The target is small ribosomal subunit protein mS39-like isoform X1 from Hylobates moloch.

Target sequence: MAVCHTAKNNAERIFSLMPEKNAHSYCTMIRGMVKHRACEQALNLYTELLNNRLRADVYTSNAMIEATVFVINEKFEEKWSKILELLRHMVAQQVKPNLQTFNTILKCLRRFHVLARSPALQILREMKATGIEPSLATYHHVIQLFDQPGQFQWELCSVGGL

Starting minibinder sequence: QRLFGLSPKELAQEFRELFNPNWVGDAAFEGSPTTAADFRQAYEDFLAGLERGEYRSAFNSFRDFLRRALGDSPDDDDVDD

Predicted complex (target, then binder):
Amino acid sequence: MAVCHTAKNNAERIFSLMPEKNAHSYCTMIRGMVKHRACEQALNLYTELLNNRLRADVYTSNAMIEATVFVINEKFEEKWSKILELLRHMVAQQVKPNLQTFNTILKCLRRFHVLARSPALQILREMKATGIEPSLATYHHVIQLFDQPGQFQWELCSVGGL
Amino acid sequence: QRLFGLSPKELAQEFRELFNPNWVGDAAFEGSPTTAADFRQAYEDFLAGLERGEYRSAFNSFRDFLRRALGDSPDDDDVDD
């Protein structure tokens, strides 16, 4: 439930009063909510958009990846599983992942350091398979997973192959 | 000597296949203190370091280059440089 306790937010008031909401109005509200860290409200609106059988654009879908990972306060495995689920859902809705999609995922993975190294390489392979060329930011996000001094020694002993 | 279960040469080859430095053109470096030619050289140095098994220095040097190339603003999220 996207609840605002004040009726004085003009955008939320206008949106709530619209007799029919289109995909554009949902997406605009969702991105605004994610930008302002109202991630649970954004998730509720995204669910409503899907229940109305509307399709999010790629920019809103990318924002939802970030919002969903922010809301989930769980172990890496659960966050990674959710990221993959969102990516599969984008493809199922014929929303093509773009460079920003993959860079958003890689940015979300950076907080998990060693645990995210193999998942990050998996994302890079998916970028290649999709025909999306990495950007300078892509290199930066991936390389940042190797910034912990002691982890190089541990990683050399413990990491399995790709 | 191994990373991700790969030998030094295998790891360097994996990066070579996943990252083509020529995909990053001059436009990416507008306003940067570095150039696309600088990037290609830094990437080749990185791969050479991986092939020698010098992982710590290779990753640290390339990371430092990328930070300079992108400036201080690319890390606005919760992850520090």

All structures and effects described here are computed predictions, untested by experiment.

The first round mutates the binder's phenylalanine 39 to glutamate and leucine 66 to glutamine. From the second and third helices, both original residues touch target Leu136 and Tyr139, and the leucine also reaches Ile143. When the pair is introduced, predicted binding is greatly weakened. No reliable bound arrangement emerges, probably because polar groups are costly to bury against this hydrophobic patch. The starting design remains the template, the best sequence so far, which changes only when a variant outperforms it.

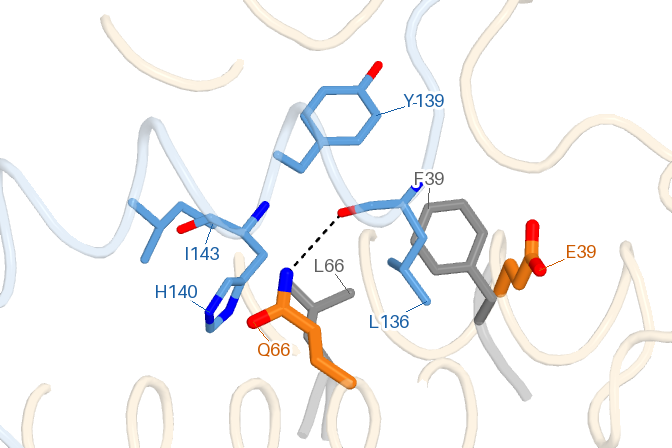
Phenylalanine 39 to glutamate and leucine 66 to glutamine, with old side chains gray, new ones orange, and target Leu136, Tyr139, His140 and Ile143 blue. These views use one predicted model apiece and draw its polar contacts as dashes; the description keeps to bonds found in a majority of the models.

Round two changes phenylalanine 4 to tyrosine, in a loop resting on target Arg117, Leu121 and Phe146. The variant should bind about as well as the template. The binder shifts and the ring leaves Leu121, with no evident benefit from its hydroxyl.

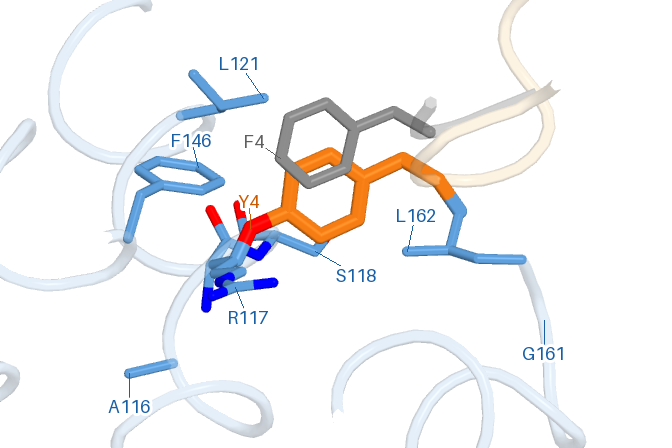
Phenylalanine 4 to tyrosine, near target Arg117, Leu121 and Phe146.

Round three mutates arginine 63 to methionine, where the third helix meets target Ile143 and Asp147. Here, predicted binding stays where it was. Methionine adds target His140 and Gln144, while binder Arg67 pairs with Asp147, perhaps compensating for the removed charge.

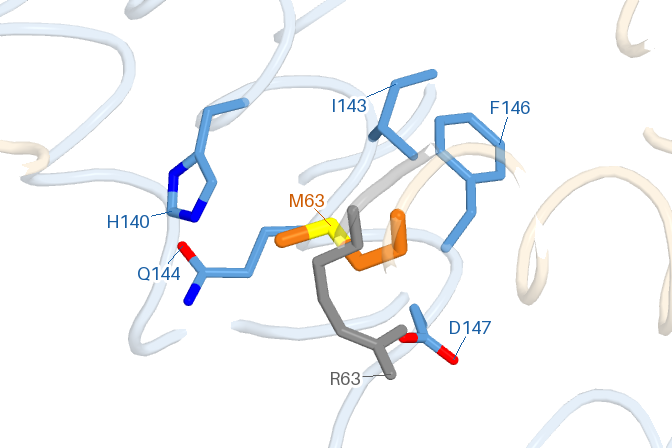
Arginine 63 to methionine, near target His140, Ile143, Gln144 and Asp147.

Round four changes aspartate 81 to glutamate at the binder's tail, where it has no steady partner. With this mutation, modelled binding is essentially unchanged. Glutamate keeps the charge and likewise finds no lasting contact.

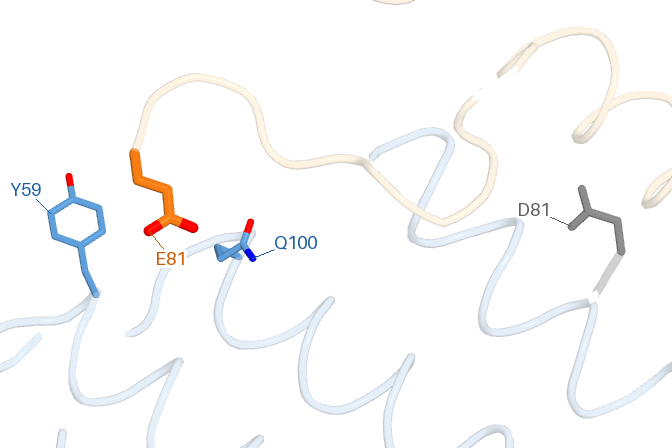
Aspartate 81 to glutamate, with the old binder overlaid on the new pose, near target Tyr59 and Gln100.

Round five mutates leucine 66 to asparagine, against target Leu136, Tyr139 and Ile143. This variant should bind less tightly than the template. Asparagine only grazes the patch, suggesting that a polar amide cannot replace leucine's hydrophobic packing.

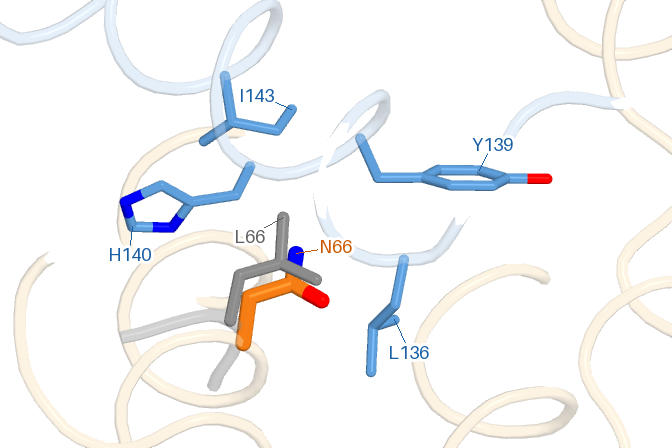
Leucine 66 to asparagine, near target Leu136, Tyr139, His140 and Ile143.

Round six combines phenylalanine 19 to valine with leucine 70 to valine. The loop phenylalanine touches target Leu124, Pro134, Tyr139 and Val142, and the third-helix leucine touches Leu136 and His140. For this pair, predicted binding gets worse. Binder Val19 loses Leu124 and Val142, and Val70 loses His140. Shorter reach is the likely cause, though either mutation could be responsible.

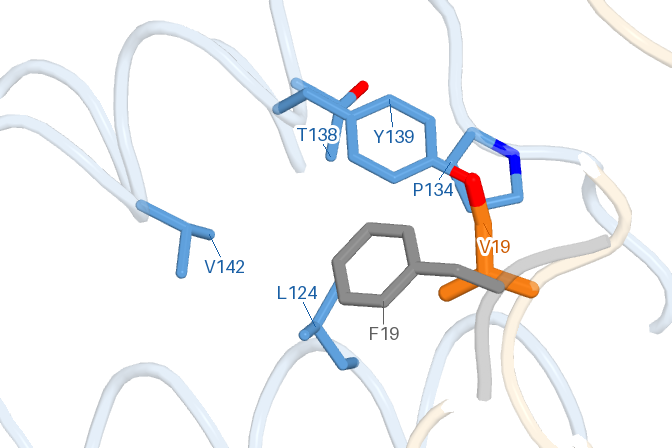
Phenylalanine 19 to valine, near target Leu124, Pro134, Tyr139 and Val142.

Round seven changes leucine 3 to phenylalanine and arginine 56 to proline. The loop leucine brushes target Phe146 and Glu155, while the third-helix arginine touches Phe152 and hydrogen-bonds to the Pro149 backbone. When both enter the template, computed binding hardly changes. The new ring lies against target Arg117, Phe146, Phe152 and Glu155, but proline loses the hydrogen bond, so the effects may cancel.

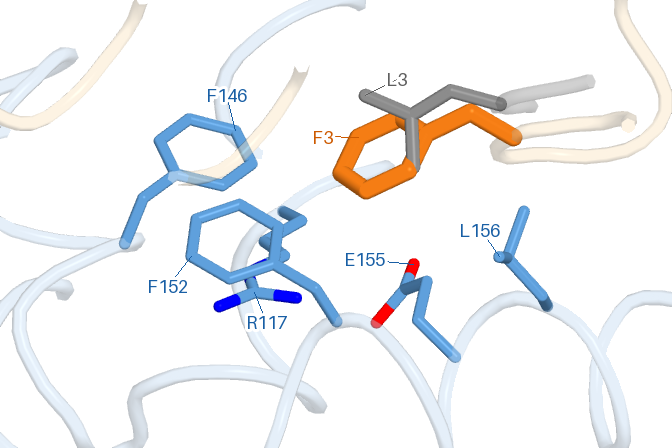
Leucine 3 to phenylalanine, near target Arg117, Phe146, Phe152 and Glu155.

Round eight mutates asparagine 20 to aspartate and serine 73 to aspartate, both in loops. The asparagine skims target Tyr139, and the serine has no stable partner. The variant should bind about as well as the template. Neither aspartate engages the target further, so the charges probably remain solvated.

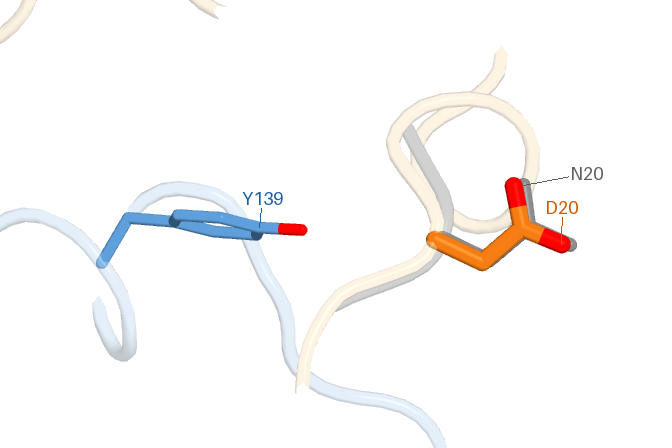
Asparagine 20 to aspartate, near target Tyr139.

Round nine changes phenylalanine 29 to histidine, in a loop touching target Leu136. Predicted binding holds level. That contact disappears and binder Trp23 leaves target Glu133 and Pro134, but new hydrogen bonds from binder Asn20 to target Glu133 and Tyr139 may compensate.

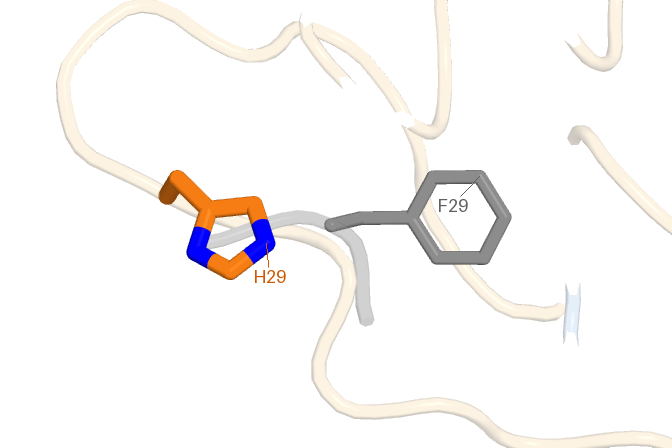
Phenylalanine 29 to histidine, with the old binder overlaid on the new pose.

Round ten mutates phenylalanine 4 to leucine, replacing the ring that meets target Arg117, Leu121 and Phe146. When leucine is introduced, predicted binding is greatly improved, and this variant becomes the template. Leucine keeps the same partners, while binder Phe15 gains target Phe146 and binder Asn20 forms a backbone hydrogen bond with target Tyr139. A smaller, branched side chain may fit better than either aromatic ring, letting the surrounding interface settle.

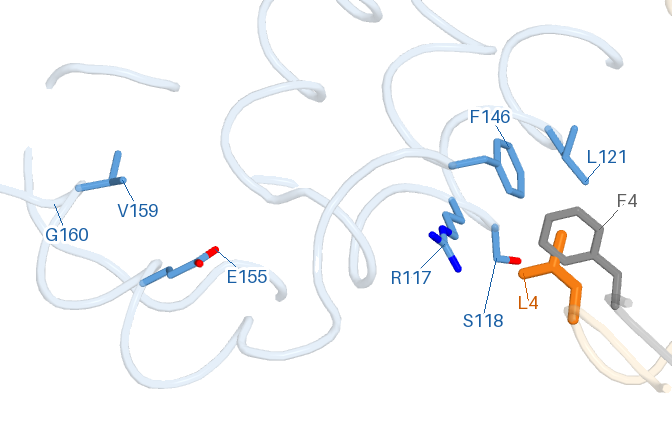
Phenylalanine 4 to leucine, near target Arg117, Leu121 and Phe146.

Round eleven changes asparagine 60 to arginine in the third helix and aspartate 72 to leucine in the following loop. The asparagine grazes target Asp147, and the aspartate has no steady contact. The variant should bind more tightly than the template, and both mutations are carried forward. Binder Arg60 forms a salt bridge with Asp147, Leu72 brushes target His140, and in the shifted complex binder Asp80 pairs with target Lys107. Charge pairing plausibly helps, but neither mutation is tested alone.

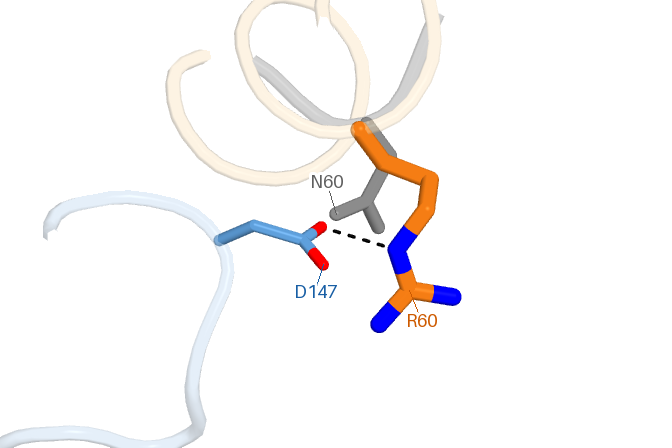
Asparagine 60 to arginine, near target Asp147.

Round twelve replaces these new neighbors of target Asp147 and His140, taking arginine 60 to valine and leucine 72 to glutamate. In this case, predicted binding stays where it was. Valine touches Asp147 without a salt bridge, and glutamate finds no partner. The bridge thus seems dispensable, and the contacts leave the preceding gain partly unexplained.

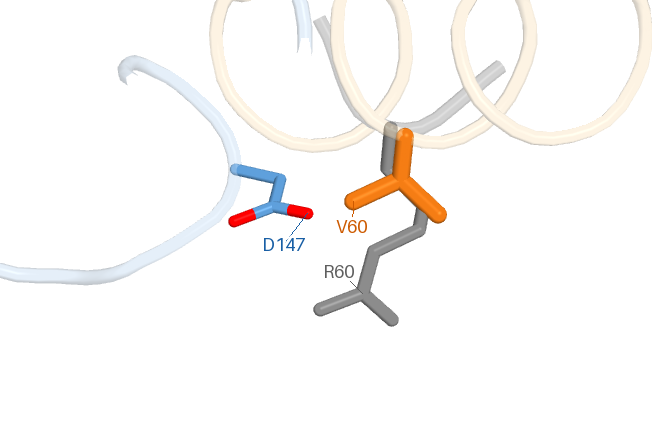
Arginine 60 to valine, near target Asp147.

Round thirteen mutates phenylalanine 62 to methionine, where the third helix rests on target Ile143. With methionine in place, modelled binding is essentially unchanged. The contact persists, suggesting that a flexible hydrophobic chain can substitute for the ring.

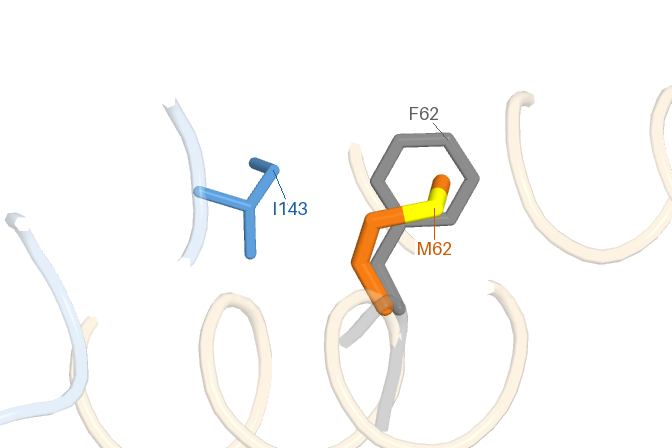
Phenylalanine 62 to methionine, near target Ile143.

Round fourteen changes tyrosine 43 to phenylalanine, at a second-helix position that no longer touches target Tyr139. The variant should bind about as tightly as the template. Phenylalanine also makes no steady contact, so the hydroxyl appears unnecessary.

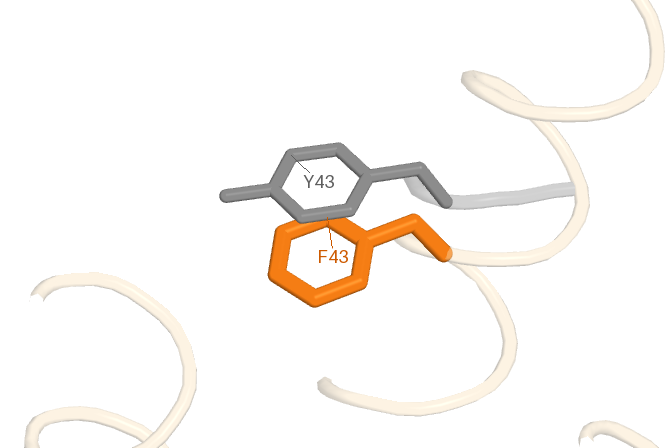
Tyrosine 43 to phenylalanine, with no target residue close enough to show.

Round fifteen mutates phenylalanine 29 to threonine, again removing the ring beside target Leu136. Here too, predicted binding holds steady. Threonine loses the contact, but binder Trp23 moves from target Glu133 and Pro134 to Leu136. As with histidine, the loop seems able to adjust.

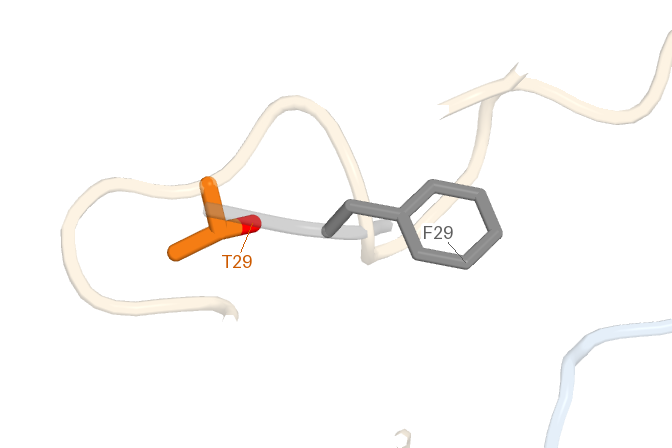
Phenylalanine 29 to threonine, with the old binder overlaid on the new pose.

Round sixteen combines phenylalanine 39 to methionine with phenylalanine 59 to tryptophan. The first ring touches target Leu136 and Tyr139, and the second, on the third helix, touches Ile143 and Phe146. When both are introduced, predicted binding is greatly weakened. The replacements keep those partners, yet binder Phe15, Leu18 and Phe19 lose target Phe146, Leu121 and Ile143, respectively. Altered shape at either position may disturb neighboring packing.

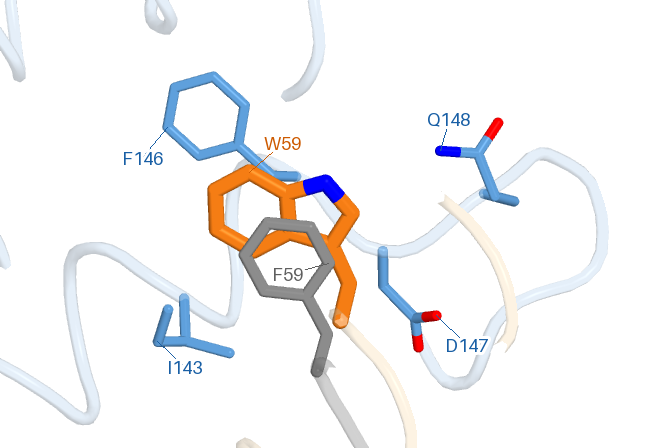
Phenylalanine 59 to tryptophan, near target Ile143, Phe146, Asp147 and Gln148.

Round seventeen changes leucine 70 to isoleucine and aspartate 81 to tyrosine. The leucine touches target Leu136 and His140, and the aspartate now hydrogen-bonds to target Asn103 and Ser135. The variant should bind about as well as the template. Isoleucine keeps both partners, unlike the earlier valine, while tyrosine loses the hydrogen bonds, which probably contribute little.

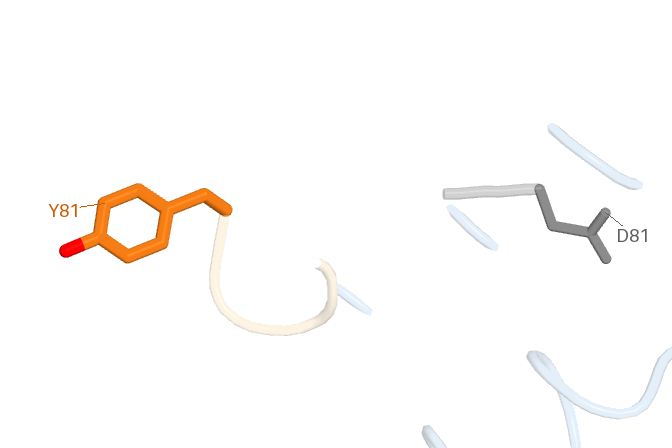
Aspartate 81 to tyrosine, with the old binder overlaid on the new pose.

The best design comes from round eleven and carries phenylalanine 4 to leucine, asparagine 60 to arginine and aspartate 72 to leucine. It is predicted to bind far better than the start, with a confidently modelled interface.

Final sequence: QRLLGLSPKELAQEFRELFNPNWVGDAAFEGSPTTAADFRQAYEDFLAGLERGEYRSAFRSFRDFLRRALGLSPDDDDVDD

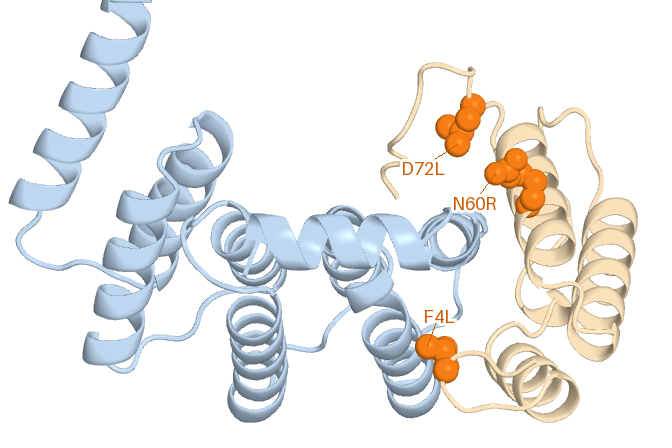
The final complex, with the target pale blue, the binder pale orange and the side chains that differ from the start as orange spheres.

The predictions favor a binder that covers target Leu121, Leu124, Leu136, Tyr139, Ile143 and Phe146 with closely fitting hydrophobic side chains. The clearest binder preferences are leucine over an aromatic ring at position 4 and leucine over a polar amide at 66. Paired mutations also support keeping phenylalanine at 19, 39 and 59, and leucine or isoleucine at 70.

Around this core, the favored design sets Arg60 and Arg63 against target Asp147, Glu14 against target Arg125, and an acidic tail against target Lys107 and Arg110, although not every salt bridge appears necessary. Binder positions 29, 43, 62, 63 and 81 tolerate the replacements tried. The predictions argue against putting polar groups on the central hydrophobic patch, shortening the side chains that span it, or assuming that a larger ring will fit better.